The target was an L-dopachrome isomerase from a Verrucomicrobiota bacterium, and the binder was a miniprotein of 92 residues.

Target sequence: MPYLLIRTNRQISEAEQSSLLAEASQIVATSLAKPEKYVMVGYEPTSALVFDSKPDPAVFLDLRSIGIPEPARKTIAGALAKCMVERLDVSADRVYLVMTDVPAKHWGQGETTFG

Starting binder sequence: DNEKYIYSDDKDDFVSVEYENKKGNFYNGVVYYEKDEDGEEQLKFQVNIYMADGSYEELVSNDYEEVKDFLDSYDKEFMDFIEEAVEELKSR

A model of the two together, with the target as the first chain:
Amino acid sequence: MPYLLIRTNRQISEAEQSSLLAEASQIVATSLAKPEKYVMVGYEPTSALVFDSKPDPAVFLDLRSIGIPEPARKTIAGALAKCMVERLDVSADRVYLVMTDVPAKHWGQGETTFG
Amino acid sequence: DNEKYIYSDDKDDFVSVEYENKKGNFYNGVVYYEKDEDGEEQLKFQVNIYMADGSYEELVSNDYEEVKDFLDSYDKEFMDFIEEAVEELKSR
């Protein structure tokens, strides 16, 4: 179960959002070897975001997943950053990612958990 | 030195495979059923390779022969583990 949240001070059109979400979902699913039907991706623009004391375009990515293989970390970060640079027109050095490996028993679905 | 791990819970509708070969290449796969337009179940494969030199390869396919040709060109032992995962999935 992967979940990716894209927080940014870049506002884009609905068509651009759809393309961004579709590409990000495919990156996450394939990179983690998880069925894409279990991938959730959200786009959450904000009116205010500051990094390095500047309001310039920036992106904070929050990726949570049941299992994140150690060899995959740099490739996932690179692929997602490239996607953000291309789709959101932000500098790569203003894209940050946090990855959280979540135990299955701590991941709820409906009225139950996966573990 | 080769480490294989087929990762699955009996309740899951998918089977995962992880394998690191002696060259330090790390292989991942997941197999699961996906419905076509007629509601018939088809196998779907999502596989990737994190190579020791930092390069990366992937394939997403419903075509078993395409997956086999792809993986055999990298590591036939991993393809064997994918076949085991398919048999595990079918047994559920």

The site centred on target residues A29 to Y38, where a loop (A33, K34, P35) joined two helical stretches. Nearby lay P69, the helical residues P71, A72 and T75, and a loop containing F114. All structures here were models, and the effect of each change on binding was assessed by computation rather than measured.

The starting binder met this site with a loop and a β-sheet. Its loop residues D13 and F14 faced target P35, K37 and Y38. From the sheet, F26 lay against target P69 and P71, V30 and Y32 met the central loop, and Q46, N48 and Y50 formed hydrogen bonds to the target backbone. Binder Y56 touched target T75, while E58 and V60 touched T30. Each variant was compared with the parent sequence, meaning the best design up to that point.

D13E+F14M was predicted to be damaging. Binder D13 had formed a salt bridge with target K37 and a hydrogen bond with Y38, while F14 rested on P35 and Y38. The variant could not be placed reliably on the target. Glutamate keeps the charge but reaches farther, and methionine lacks a flat ring, so either change could have been responsible.

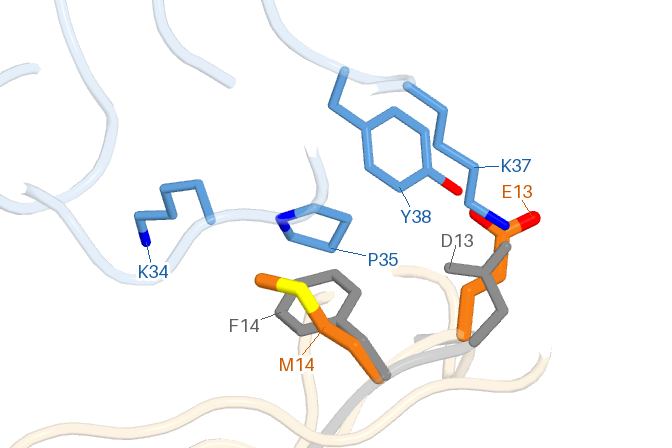
D13E+F14M is overlaid on the parent pose near target K34, P35, K37 and Y38, with old side chains in gray, new ones in orange and target residues in blue. Each close-up shows one of several predicted models, with close polar atoms joined by dashes; the description keeps to bonds found in a majority of the models.

D13L was inferior by the score and also gave no dependable binding arrangement. Leucine resembles aspartate in shape but can neither pair with target K37 nor accept a hydrogen bond from Y38. This suggested that the polar chemistry of the loop residue mattered. The parent was retained.

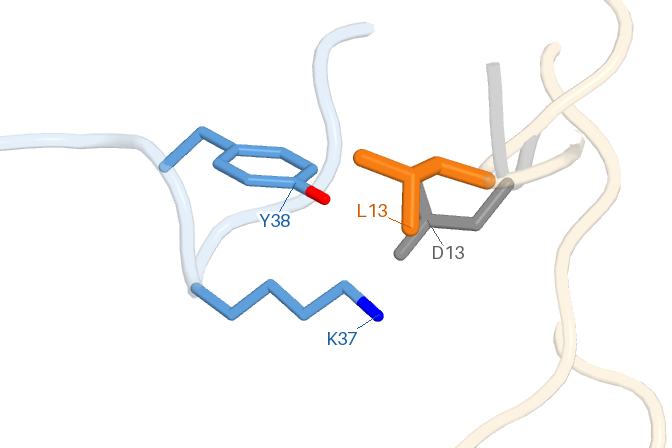
D13L is overlaid on the parent pose beside target K37 and Y38.

With F26L, the modelled interface deteriorated sharply. Binder F26, on the third strand, had covered target P69 and P71, and with leucine the docking became uncertain. Proline rings pack well against aromatic faces, which a smaller aliphatic group probably could not replace.

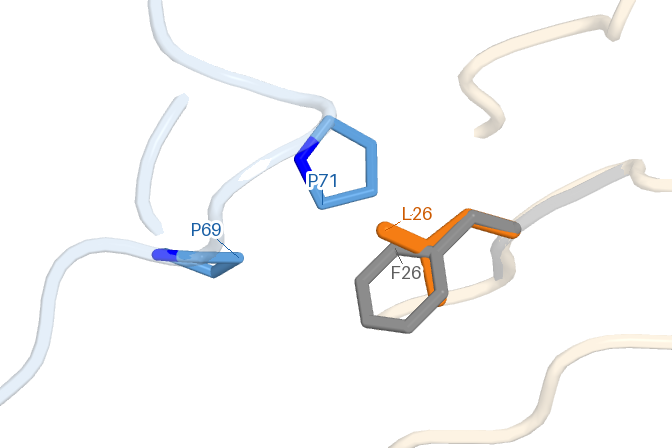
F26L is superimposed on the parent pose next to target P69 and P71.

E18W was predicted to destabilize the complex severely. Binder E18, on the second strand, had only grazed target P69, and the variant yielded no reliable model of the complex. Tryptophan may have crowded this edge of the site, but that faint original contact did not explain so large an effect.

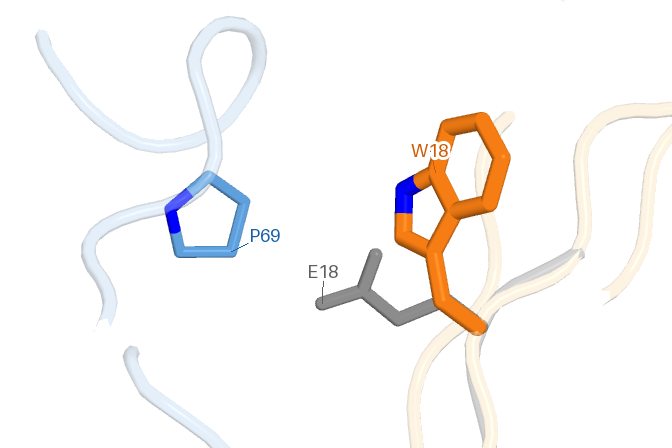
E18W is superimposed on the parent pose near target P69.

V30A was predicted to be advantageous and became the parent sequence. Binder V30, on the third strand, had pressed against target A33, K34 and P35, whereas alanine just brushed A33. Elsewhere, binder D9 gained a salt bridge with target K34, and D10 came to rest on F114. The smaller side chain may have let the binder settle more comfortably around the target loop.

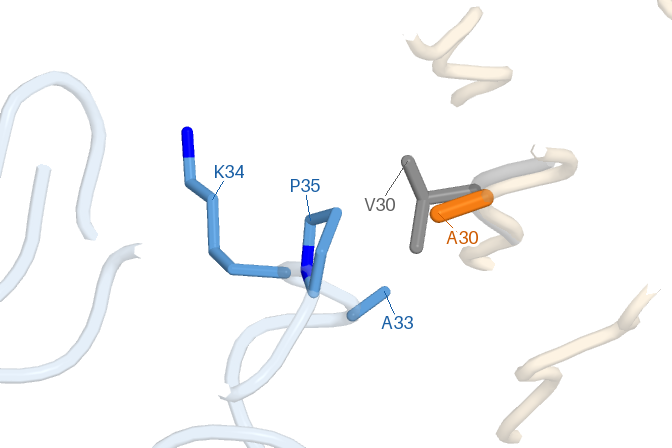
V30A is shown facing target A33, K34 and P35.

Y7D+Y32F was superior by the score, and both changes were carried forward. Binder position 7, in a loop, had no persistent contact with the target as either residue. At position 32, on the third strand, phenylalanine lay against target P35 as tyrosine had. The contacts therefore did not account for the gain, and neither change could be credited alone.

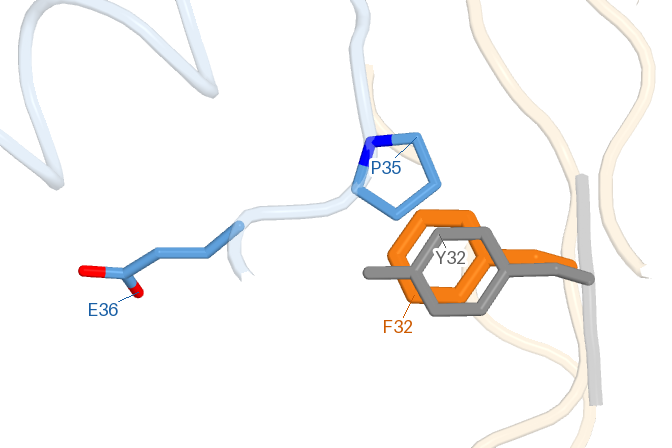
Y32F is shown beside target P35 and E36.

F26V was predicted to be highly damaging. The binder's aromatic contact with target P69 and P71 gave way to a complex that could not be modelled with confidence. Valine, like leucine, is hydrophobic, so the two results together implied that this position needed the reach or flat surface of a ring.

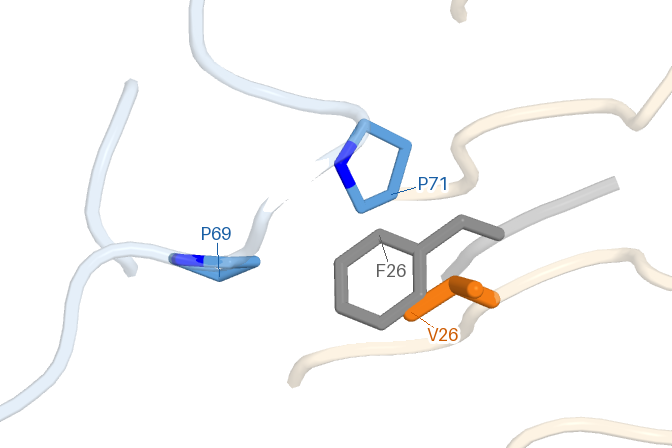
F26V is shown with target P69 and P71.

The modelled interface deteriorated greatly with N48L. Binder N48, on the fourth strand, had hydrogen-bonded to the backbone of target T30 and S31 and packed against S31. No trustworthy placement emerged for the variant. Leucine is of similar size but lacks the amide, and it probably left those backbone groups without a partner.

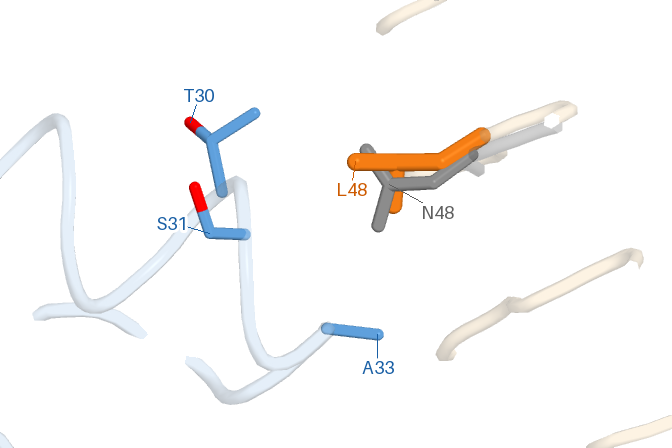
N48L is shown near target T30, S31 and A33.

K11Y was predicted to be tolerated, with no clear gain, so the parent stayed unchanged. In the binder's loop, K11 had touched target Y38 and F114 and hydrogen-bonded to Q109. Tyrosine kept the aromatic neighbours, added contact with target M1 and bonded to its backbone instead of Q109. Meanwhile, binder D9 lost its salt bridge with target K34. The gains and losses appeared to cancel.

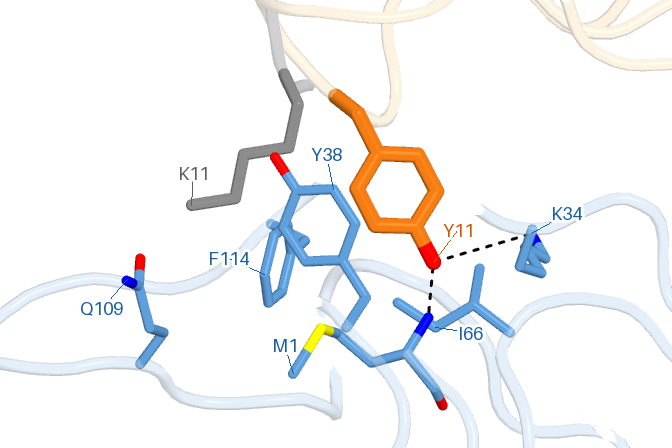
K11Y is shown among target M1, K34, Y38, Q109 and F114.

E58N was predicted to stabilize the complex and was adopted into the parent sequence. Binder E58, on the fifth strand, had leaned on target T30, which the shorter asparagine scarcely reached. No new interaction explained the benefit. One possibility was that a neutral amide cost less to place near the interface than a carboxylate without a salt bridge to the target.

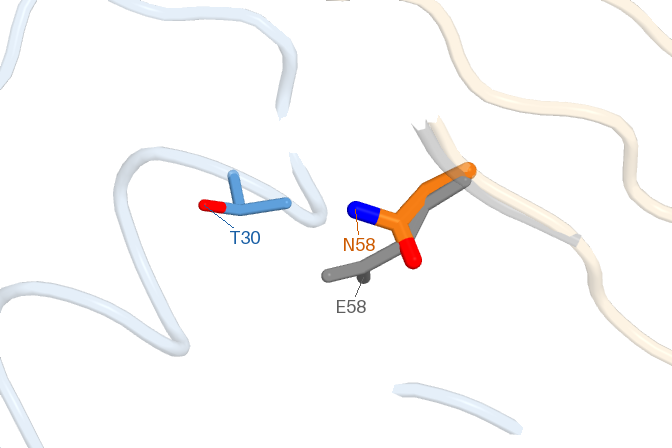
E58N is shown beside target T30.

N28R was markedly inferior by the score. Binder N28, on the third strand, had rested on target A33. Arginine kept that contact, reached P69 and hydrogen-bonded to the backbone of L32, but it brought a positive charge close to target K34. Binder D9, D13 and Q46 gained contacts, while A30 lost target A33 and Y50 lost P71. Repulsion and displaced packing probably outweighed the additions.

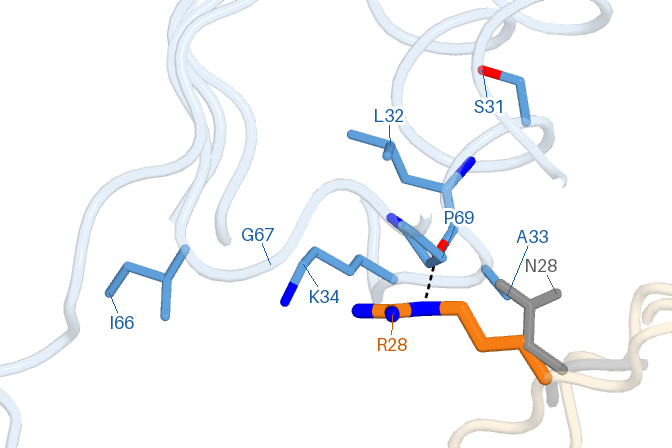
N28R is shown among target L32, A33, K34 and P69.

A30L was predicted to destabilize the complex. Binder A30 had touched only target A33, and leucine extended the contact to K34 and P35. However, binder F32 came away from target P35, D13 lost its hydrogen bond to Y38, and Q46 lost its bond to the K34 backbone. Together with the earlier valine result, this suggested that bulk at position 30 held neighbouring residues off the target.

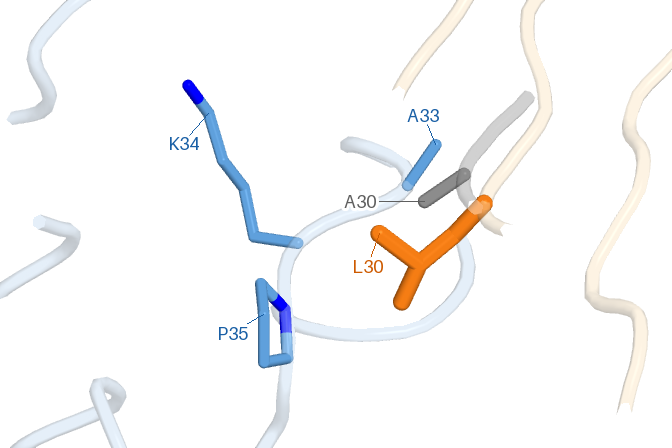
A30L is shown facing target A33, K34 and P35.

Q46N left the modelled interface about as good as before and was not adopted. On the binder's fourth strand, glutamine had hydrogen-bonded to the backbone of target K34, and asparagine bonded to that of A29 instead. Either amide could apparently find a backbone partner here.

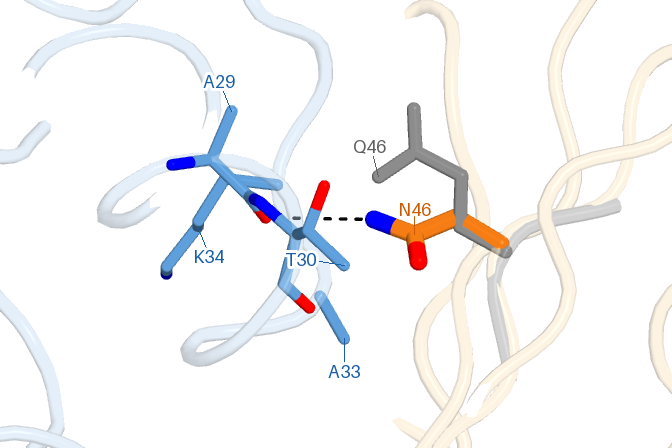
Q46N is shown near target A29, T30, A33 and K34.

K11Y+Y56M was predicted to be strongly damaging. Binder K11 had no stable target contact in this parent, whereas tyrosine reached target Y38, F114 and the backbone of M1. On the fifth strand, methionine failed to maintain the contact of binder Y56 with target T75. Since K11Y alone had been neutral, Y56M was the likelier cause, although that earlier comparison involved a different parent.

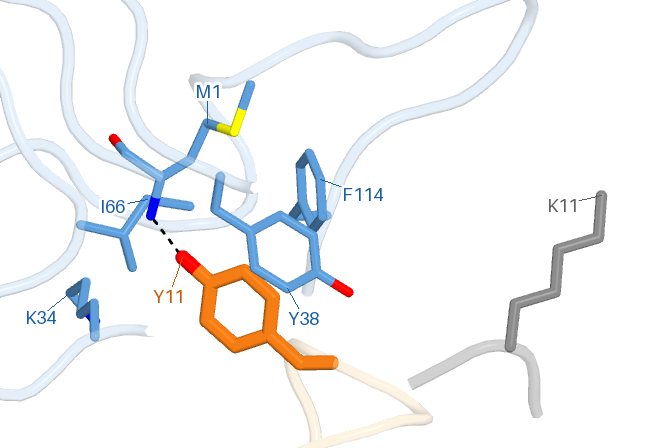
K11Y is shown near target M1, Y38 and F114, with the parent binder overlaid on the variant's pose.

With G29K+Y56W, the modelled interface deteriorated substantially. Binder position 29, on the third strand, only skimmed target A33 as either glycine or lysine. Tryptophan at 56 preserved the contact with target T75 and added T30. Binder Q46 gained packing against target A33 but lost its bond to the K34 backbone, and A30 lost contact with A33. Either larger side chain might have shifted the sheet, and their effects could not be separated.

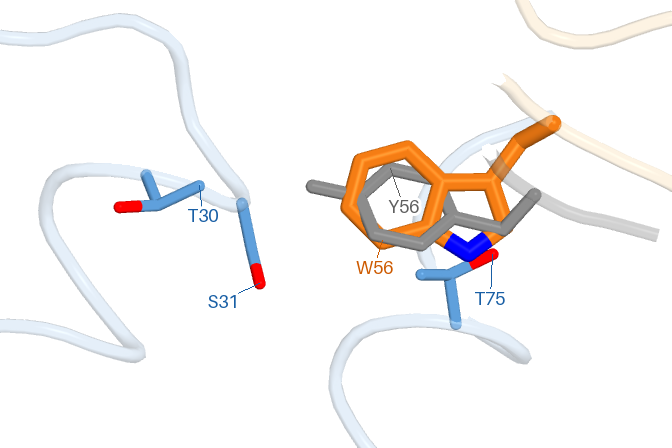
Y56W is shown beside target T30, S31 and T75.

F32Y was predicted to be advantageous and gave a new parent sequence, restoring the binder's original tyrosine. Both rings lay against target P35, and the only other difference was that binder N28 eased away from target A33, so the contacts offered no clear explanation. The result hinted that Y7D had supplied the earlier paired gain, although Y7D was never tested alone.

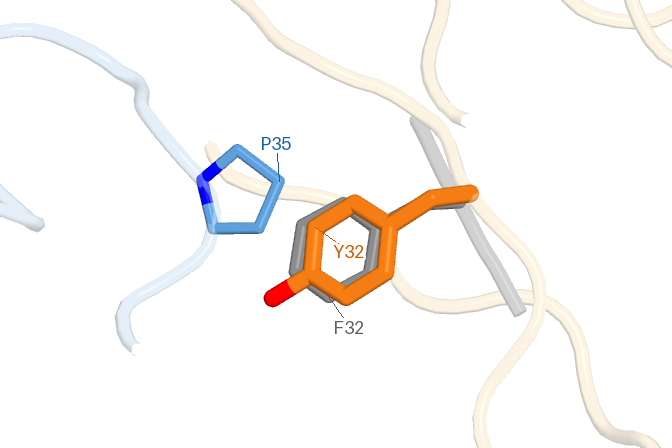
F32Y is shown against target P35.

N28R, made in this parent, was again predicted to destabilize the complex greatly. Binder N28 had only lightly touched target S31, L32, A33 and P69. Arginine packed against A33 and P69 and bonded to the L32 backbone, once more approaching the positive K34. Binder K11, Q46 and N48 gained packing, but F14 lost its contact with target K34. The repeated result supported charge repulsion as a cause, though arginine's size may also have contributed.

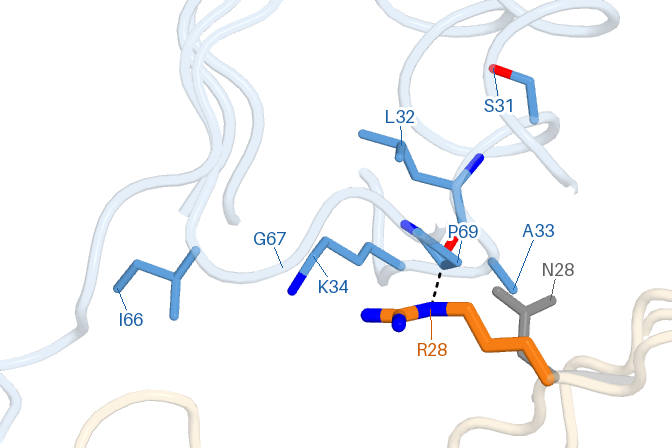
N28R is shown with target S31, L32, A33, K34 and P69.

The best design overall was the parent produced by F32Y, which differed from the start by Y7D+V30A+E58N. It was far superior to the starting binder by the score, and its interface was modelled with confidence.

Final binder sequence: DNEKYIDSDDKDDFVSVEYENKKGNFYNGAVYYEKDEDGEEQLKFQVNIYMADGSYENLVSNDYEEVKDFLDSYDKEFMDFIEEAVEELKSR

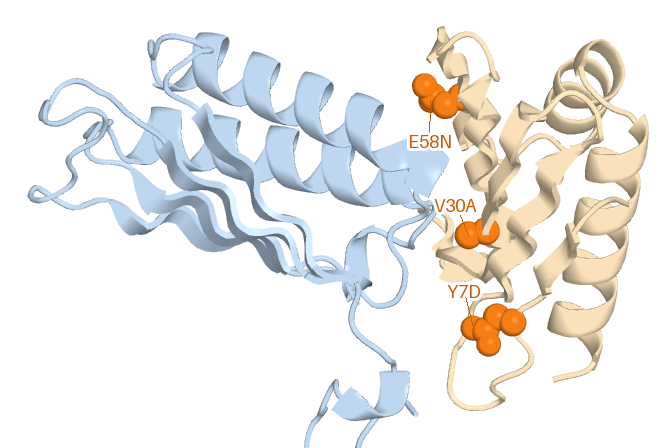
The final complex is shown with the target in pale blue, the binder in pale orange and the side chains that differ from the start as orange spheres.

For this target, the predictions favored aromatic rings against its prolines and amides against its exposed backbone. Binder F26 covered target P69 and P71, F14 and Y32 lay against P35, and Y50 and Y56 met the helix bearing T75. Binder N48 bonded to the backbone of target T30 and S31, while position 46 accepted glutamine or asparagine. The models also favored aspartate at binder position 13 to engage target K37 and Y38, a small residue at 30 opposite the central loop, and asparagine over glutamate at 58. They disfavored leucine in place of binder D13 or N48, smaller aliphatic residues at 26, tryptophan at 18, bulk at 30, and arginine at 28 near target K34.